The site on the BH0861 protein poses a mixed chemical problem: an exposed strand edge that offers backbone hydrogen bonds lies beside a hydrophobic patch bordered by acidic loops. The starting design, a 94-residue minibinder, meets it with a strand and flanking helices. All structures and binding effects described here are computed rather than measured.

Target sequence: MMDVNINPKRQVSQVGDMVSTENDHLYVIVKDEDERAFPYHLVCLRTFTVIQSYDELPTDDELEEDIGETISAVFSHHDANITLNER

Starting binder: GYLKINVPEFLSRISSYTMTDPKTGETKIYPYTDKIVSPEIHAEVLKPFLFSFIPEGEDEEELVKVEEDKNGNAYLVIDKDTYYKNEPIQKLLQ

Here is the predicted structure of the unmutated complex.
Amino acid sequence: MMDVNINPKRQVSQVGDMVSTENDHLYVIVKDEDERAFPYHLVCLRTFTVIQSYDELPTDDELEEDIGETISAVFSHHDANITLNER
Amino acid sequence: GYLKINVPEFLSRISSYTMTDPKTGETKIYPYTDKIVSPEIHAEVLKPFLFSFIPEGEDEEELVKVEEDKNGNAYLVIDKDTYYKNEPIQKLLQ
């Protein structure tokens, strides 16, 4: 049986890619254009802290090591919407 | 005039992300209900993240700015006229 998979596992390939983990935690890859040495940042969307910085886009293995969880999906931020609580 | 949004308050309001499969229209909701707000929030990290949701072709740096005070507290700053004219920004900040 073929499963419909909204975000099949794929590798991070561009800035703005978002990563989900086995516990449904989310991270995003961003780039600080003003940073010279390690401009790519893995940001935890639960705490908005930088988990790790990289000189190039990270591989899935690097992400799993730095996050400490298995990656379940990688998706484009263009397919994401944010819901905010009122007030 | 300008709308200023305290960044920790804005982040605390995020309740979920919704991913949409562009081929099928199916959605998955990632609830963001167990938040731990860091005492240190870097505005330069927040700005690229927020602008990733604005359609390409917009001049993001002139639409929304991030300001920091001397203690590192970050604010999103947007011209009110720009805010009311730009539906993608309204959607992001609503």

Each candidate makes changes to the reference, the best binder so far, and is compared with it.

The first candidate combines D34A, E44Q and F53W. Binder D34 has no steady partner, E44 lies near the like-charged target D32, and F53 rests on target I82. Introduced together, the changes compromise predicted affinity. No reliable pose emerges to explain why.

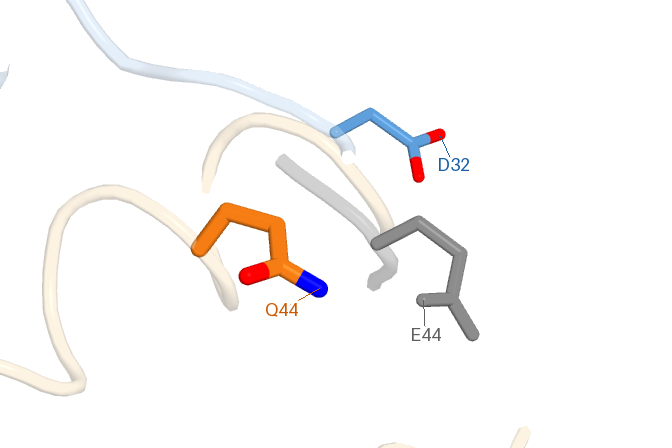
E44Q overlaid on the reference pose near target D32, with the old side chain gray, the new one orange and the target blue. Each close-up shows one of several predicted models, with close polar atoms joined by dashes; the text goes by what most predictions agree on, which may be fewer bonds.

R13M, L46F and F53W are evaluated next, replacing residues that touch target L84 and N85, F48, and I82, respectively. This binder is predicted to bind more weakly, and its placement is uncertain. Both candidates so far carry W53, whose bulk may fit poorly, but neither isolates it.

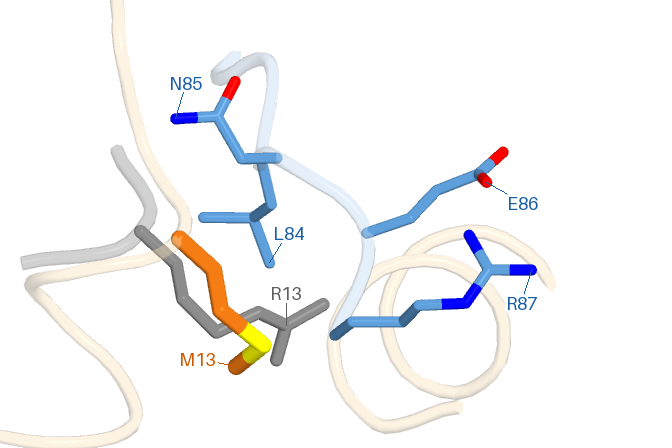
R13M overlaid on the reference pose beside target L84 to R87.

S16I removes a hydroxyl bonded to target T83, E26F alters a residue grazing target V4, and Y32W enlarges a ring lying on target L45, R46 and F48. For binding, the set presumably makes the candidate inferior. Without a dependable pose, the cause stays open.

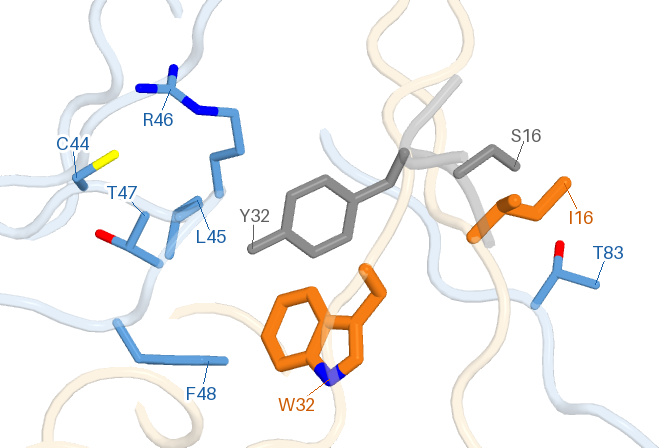
S16I and Y32W with target L45, R46, F48 and T83.

E44P removes the acid near target D32, while F53L shrinks the side chain on target I82. Predicted affinity is conserved, and the reference stays. Binder P44 only brushes target D32 and L53 still meets target I82, suggesting that this contact needs no aromatic ring.

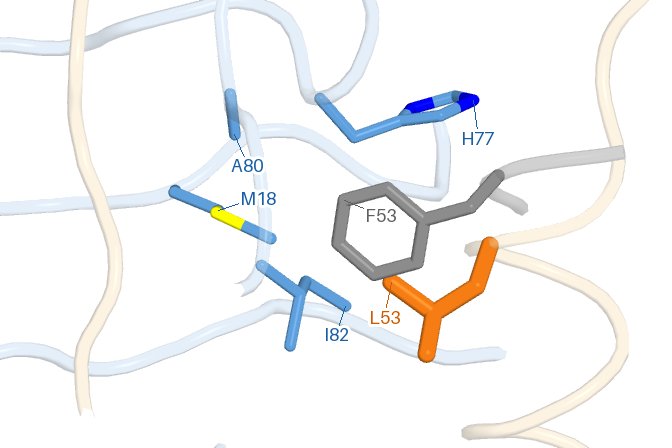
F53L among target M18, H77, A80 and I82.

R13Y, S52H and L93E replace residues that contact target L84 and N85, lean on target H77, and skim target L84, respectively. This binder is computed to bind more weakly. Its pose is unresolved, leaving no structural explanation.

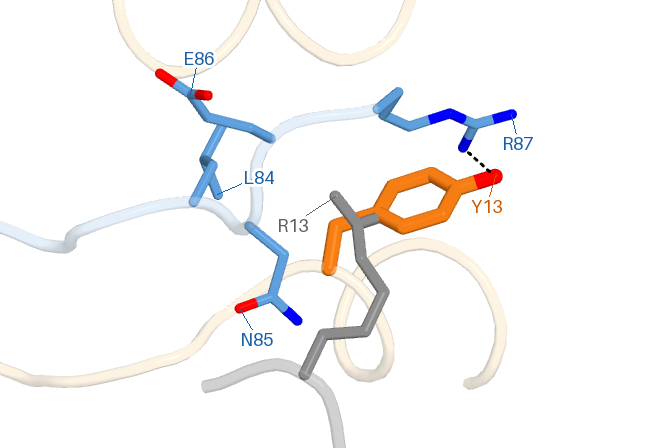
R13Y beside target L84 to R87.

S15L and Y17M alter the binder's pairing strand, where the serine bonds to the backbone of target T83 and the tyrosine covers target L26, L45 and I82. The pair presumably makes binding inferior. No trustworthy pose results, though losing the serine hydroxyl could contribute.

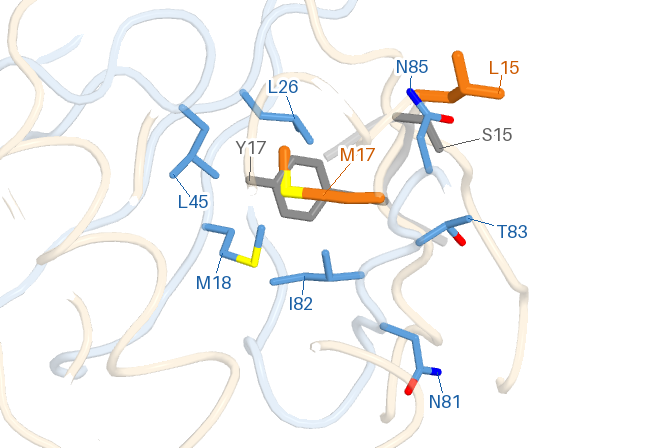
S15L and Y17M overlaid on the reference pose near target L26, L45, I82 and T83.

S16L replaces the other serine bonded to target T83, and F49P replaces a helical residue resting on target I82. Together they lower modelled affinity. The complex is poorly defined, but proline may distort the helix as well as removing hydrophobic surface.

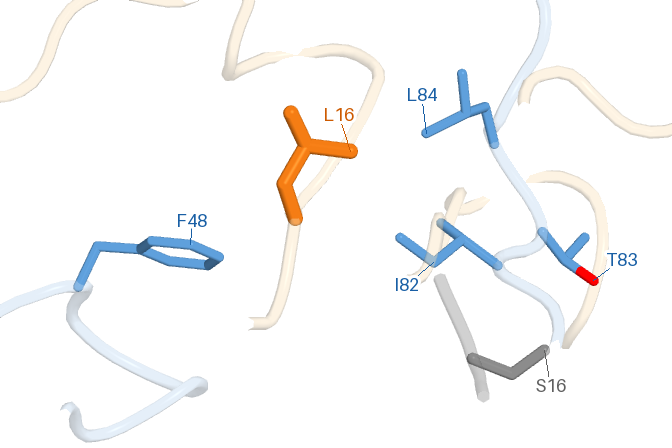
S16L overlaid on the reference pose by target F48 and I82 to L84.

T20Y, I36D and V45I are evaluated at positions that pair with the backbone of target D79, touch target T47 and touch target V43, respectively. Binding is predicted to be weaker. No pose is secure enough to apportion the loss.

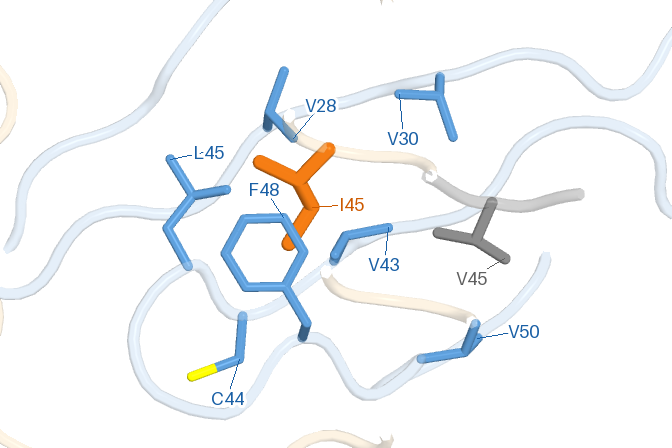
V45I overlaid on the reference pose among target V28, V43 and F48.

Y17L replaces the ring over target L26, L45 and I82, and P22K replaces a loop proline against target D79. The pair is expected to make the binder superior, and both changes carry forward. The pose shifts: binder L17 meets target L45, I82 and L84, while binder K22 lies along target H78 to N81 and pairs with the D79 backbone. Binder R13 moves its backbone pairing from target N85 to R87 and gains a salt bridge to target E86. The backbone NH that proline lacks may favor this new strand alignment, though neither change is tested alone.

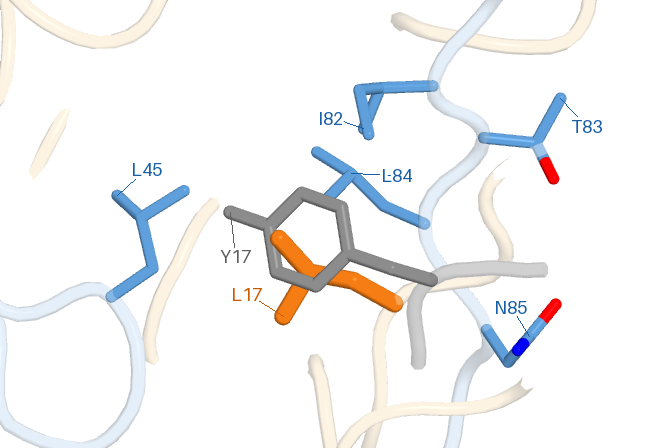
Y17L near target L45, I82 and L84, with the old binder overlaid on the new pose.

D34G alters a loop residue without a steady partner, and E40R reverses a negative charge near target D32. Introduced into the binder, they improve predicted affinity and join the reference. Binder R40 forms salt bridges with target D32 and D34, while G34 only grazes target R46 and T47. Relief of repulsion is a plausible cause, although loop flexibility may contribute.

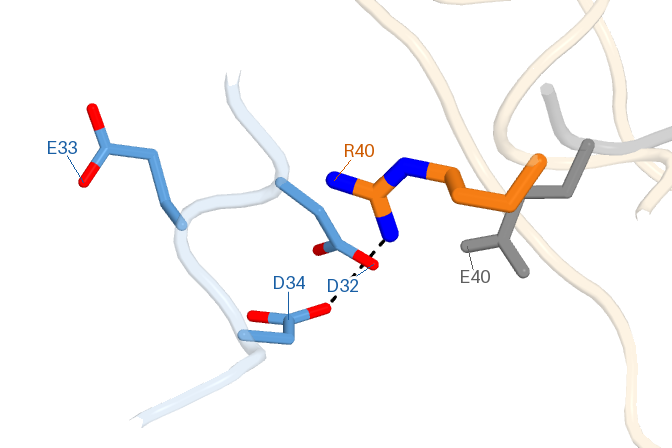
E40R facing target D32, E33 and D34.

K22T, T33W and R40Y are evaluated together. The lysine spans target H77 to N81, the threonine pairs with the backbone of target R46, and the arginine bridges target D32 and D34. This binder is predicted to bind more weakly. Backbone pairing survives, but binder T22 covers less surface and Y40 trades the salt bridges for a hydrogen bond to target D32. Either may matter, as may the tryptophan's bulk.

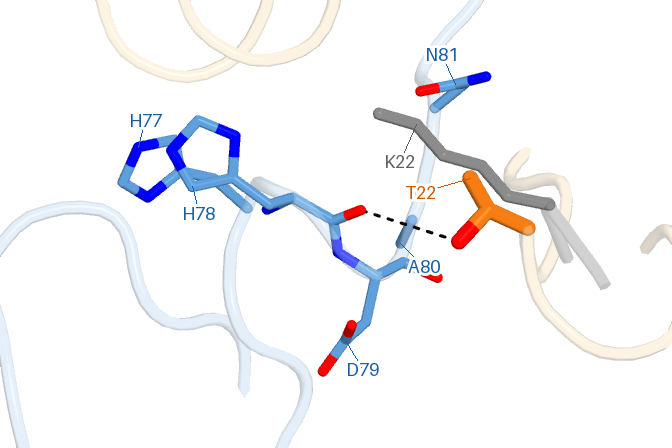
K22T along target H77 to N81.

K22N shortens the same lysine, K35T alters a marginal contact with target T47, and F53N removes a ring now lying on target N81 and T83. These presumably make the binder inferior. Both asparagines form hydrogen bonds but pack less extensively, suggesting that polar contacts do not repay the lost surface.

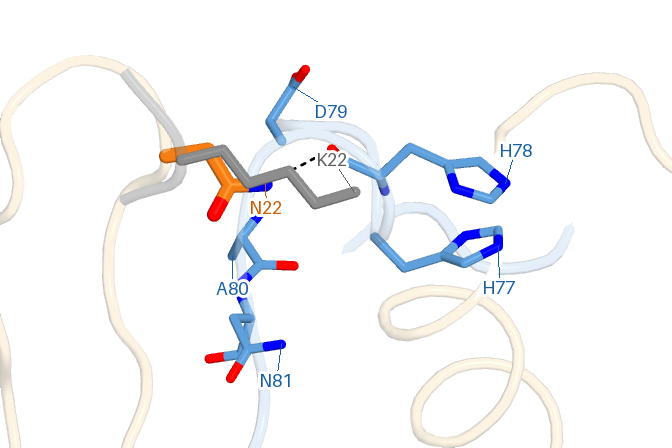
K22N along target H77 to N81.

S15D replaces a serine bonded to the backbone of target N85 and E86, Y30H a ring on target D24 and L26, and V45L a valine among target V28, V43 and F48. Predicted affinity is severely compromised. Binder D15 keeps its strand pairing but loses the side-chain bonds, likely because aspartate cannot donate them. Binder H30 bonds to the backbone of target D24, and binder L45 leaves target V43 for V30 and L45. Their separate effects are unknown.

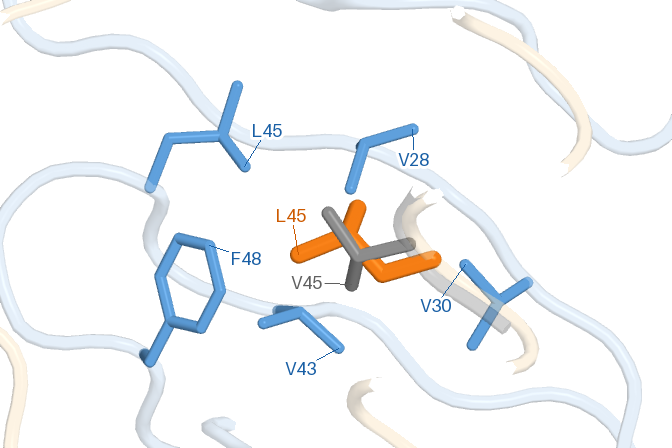
Binder V45L among target V28, V30, V43, L45 and F48.

P31A alters a residue skimming target L45 and R46, and I41H replaces one seated on target H41 and V50. This binder is computed to bind more weakly. The new histidine retains only target V50, and binder R40 loses its bridge to target D32. A polar ring may suit this spot less than an aliphatic chain.

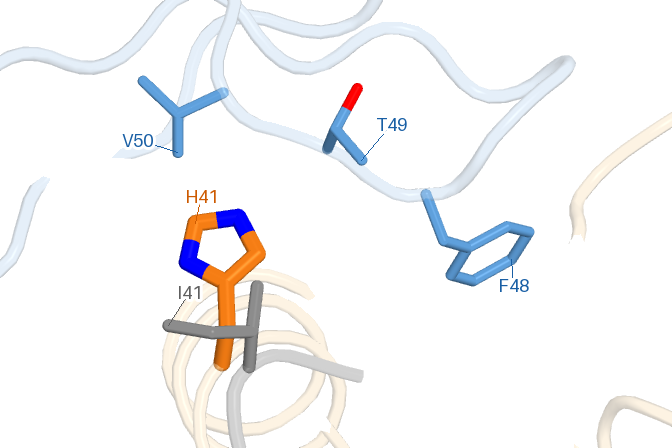
I41H near target F48 to V50, with the old binder overlaid on the new pose.

F10I removes the ring on target L84, K22P replaces the lysine along target H77 to N81, and K35V alters a slight contact with target T47. The set is expected to make the binder far inferior. Binder I10 has no steady partner, V35 remains marginal, and P22 touches target F75 and D79 without backbone pairing. Lost packing and lost pairing could both contribute.

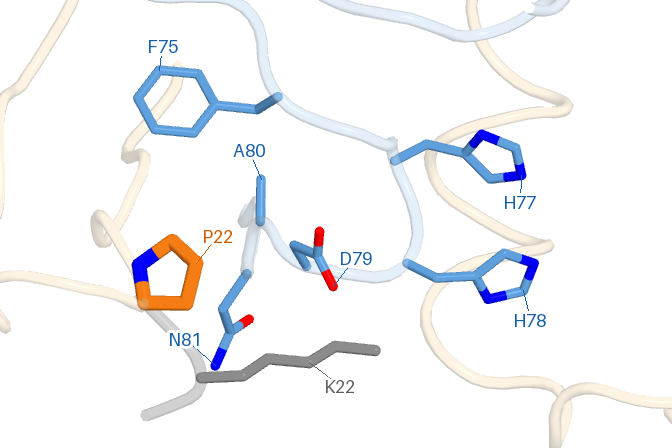
K22P beside target F75 and H77 to N81.

L17Y restores tyrosine where leucine meets target L45, I82 and L84. It comes with M19I, whose methionine contacts target M18, L26, F75, A80 and I82, and E44R, whose glutamate touches target V30. Modelled affinity falls. Binder R44 bridges target D32, E33 and D34, but the tyrosine loses target I82 and the isoleucine loses target M18 and A80. Added charge pairing apparently cannot offset poorer strand packing.

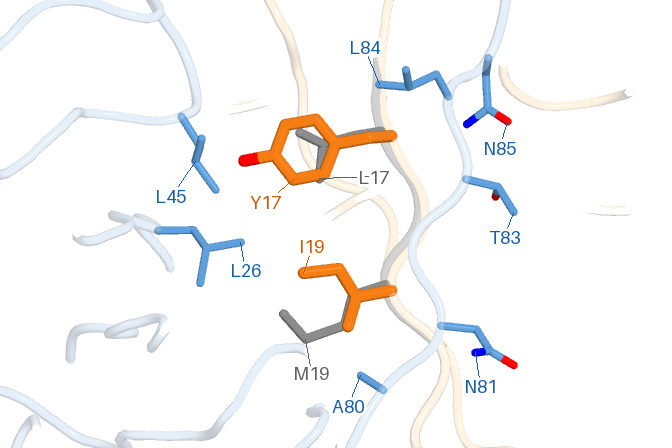
M19I and L17Y near target L26, L45, A80 and L84.

P48E replaces a helical proline on target G16, and E56G removes a hydrogen bond to target H78. This binder is predicted to bind about as strongly as the reference, which is retained. Binder E48 touches target V15 and G16 and bonds to target H77, perhaps balancing the contact that glycine gives up.

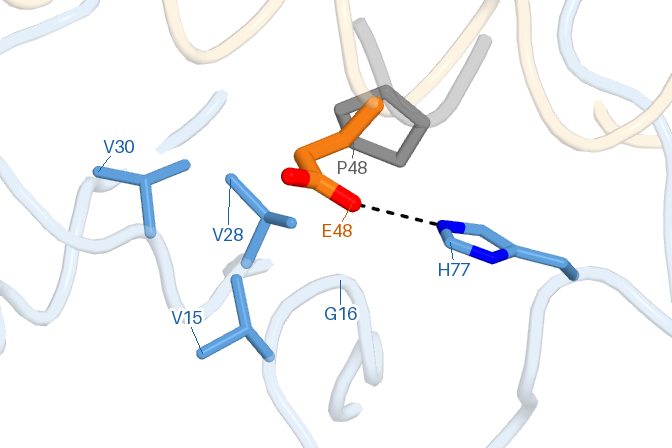
P48E near target V15, G16 and H77.

R40N replaces the arginine bridging target D32 and D34, P48L the proline on target G16, and L92F a leucine on target L84. Together they presumably make the binder superior, and all are kept. Binder N40 hydrogen-bonds to target D32, L48 extends to target H77, and F92 adds target T83. Broader packing may outweigh the lost salt bridges, though no change is isolated.

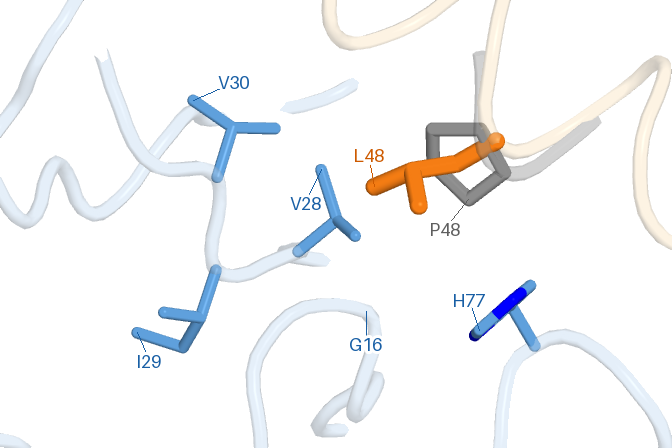
P48L near target G16, V30 and H77.

This candidate is the best overall. It carries Y17L, P22K, D34G, E40N, P48L and L92F, has a confidently modelled interface, and is predicted to bind far better than the start.

Final binder: GYLKINVPEFLSRISSLTMTDKKTGETKIYPYTGKIVSPNIHAEVLKLFLFSFIPEGEDEEELVKVEEDKNGNAYLVIDKDTYYKNEPIQKFLQ

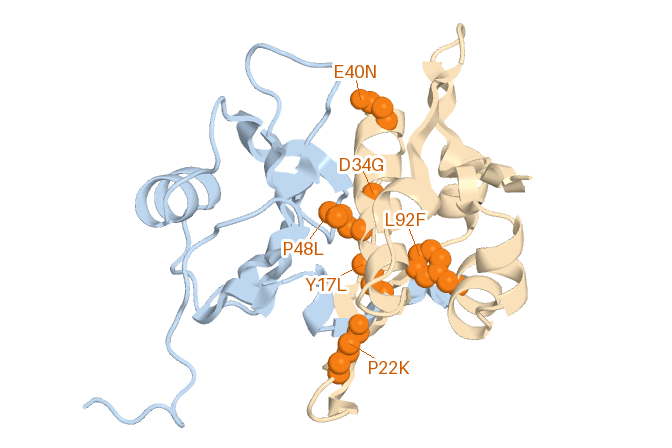
The final complex, with the target pale blue, the binder pale orange and side chains that differ from the start as orange spheres.

The predictions favor a binder whose residues 13 to 22 pair with the target backbone from D79 to R87. Along this stretch they favor a small hydrogen-bond donor at 15, leucine at 17 against target I82 and L84, methionine at 19 reaching target F75 and A80, and a long side chain with a free backbone NH at 22. Around it, they favor aromatic rings at binder 10 and 92 over target L84, aliphatic residues at binder 41, 45 and 48, and phenylalanine at binder 49. Near target D32, binder 40 can be a neutral donor or a cation.

Candidates fare worse in the predictions with proline at binder 22 or 49, an acid at 15 or 40, histidine at 41 or tryptophan at 53, and extra salt bridges do not appear to rescue weakened strand packing. Because every candidate combines changes, these preferences remain inferences.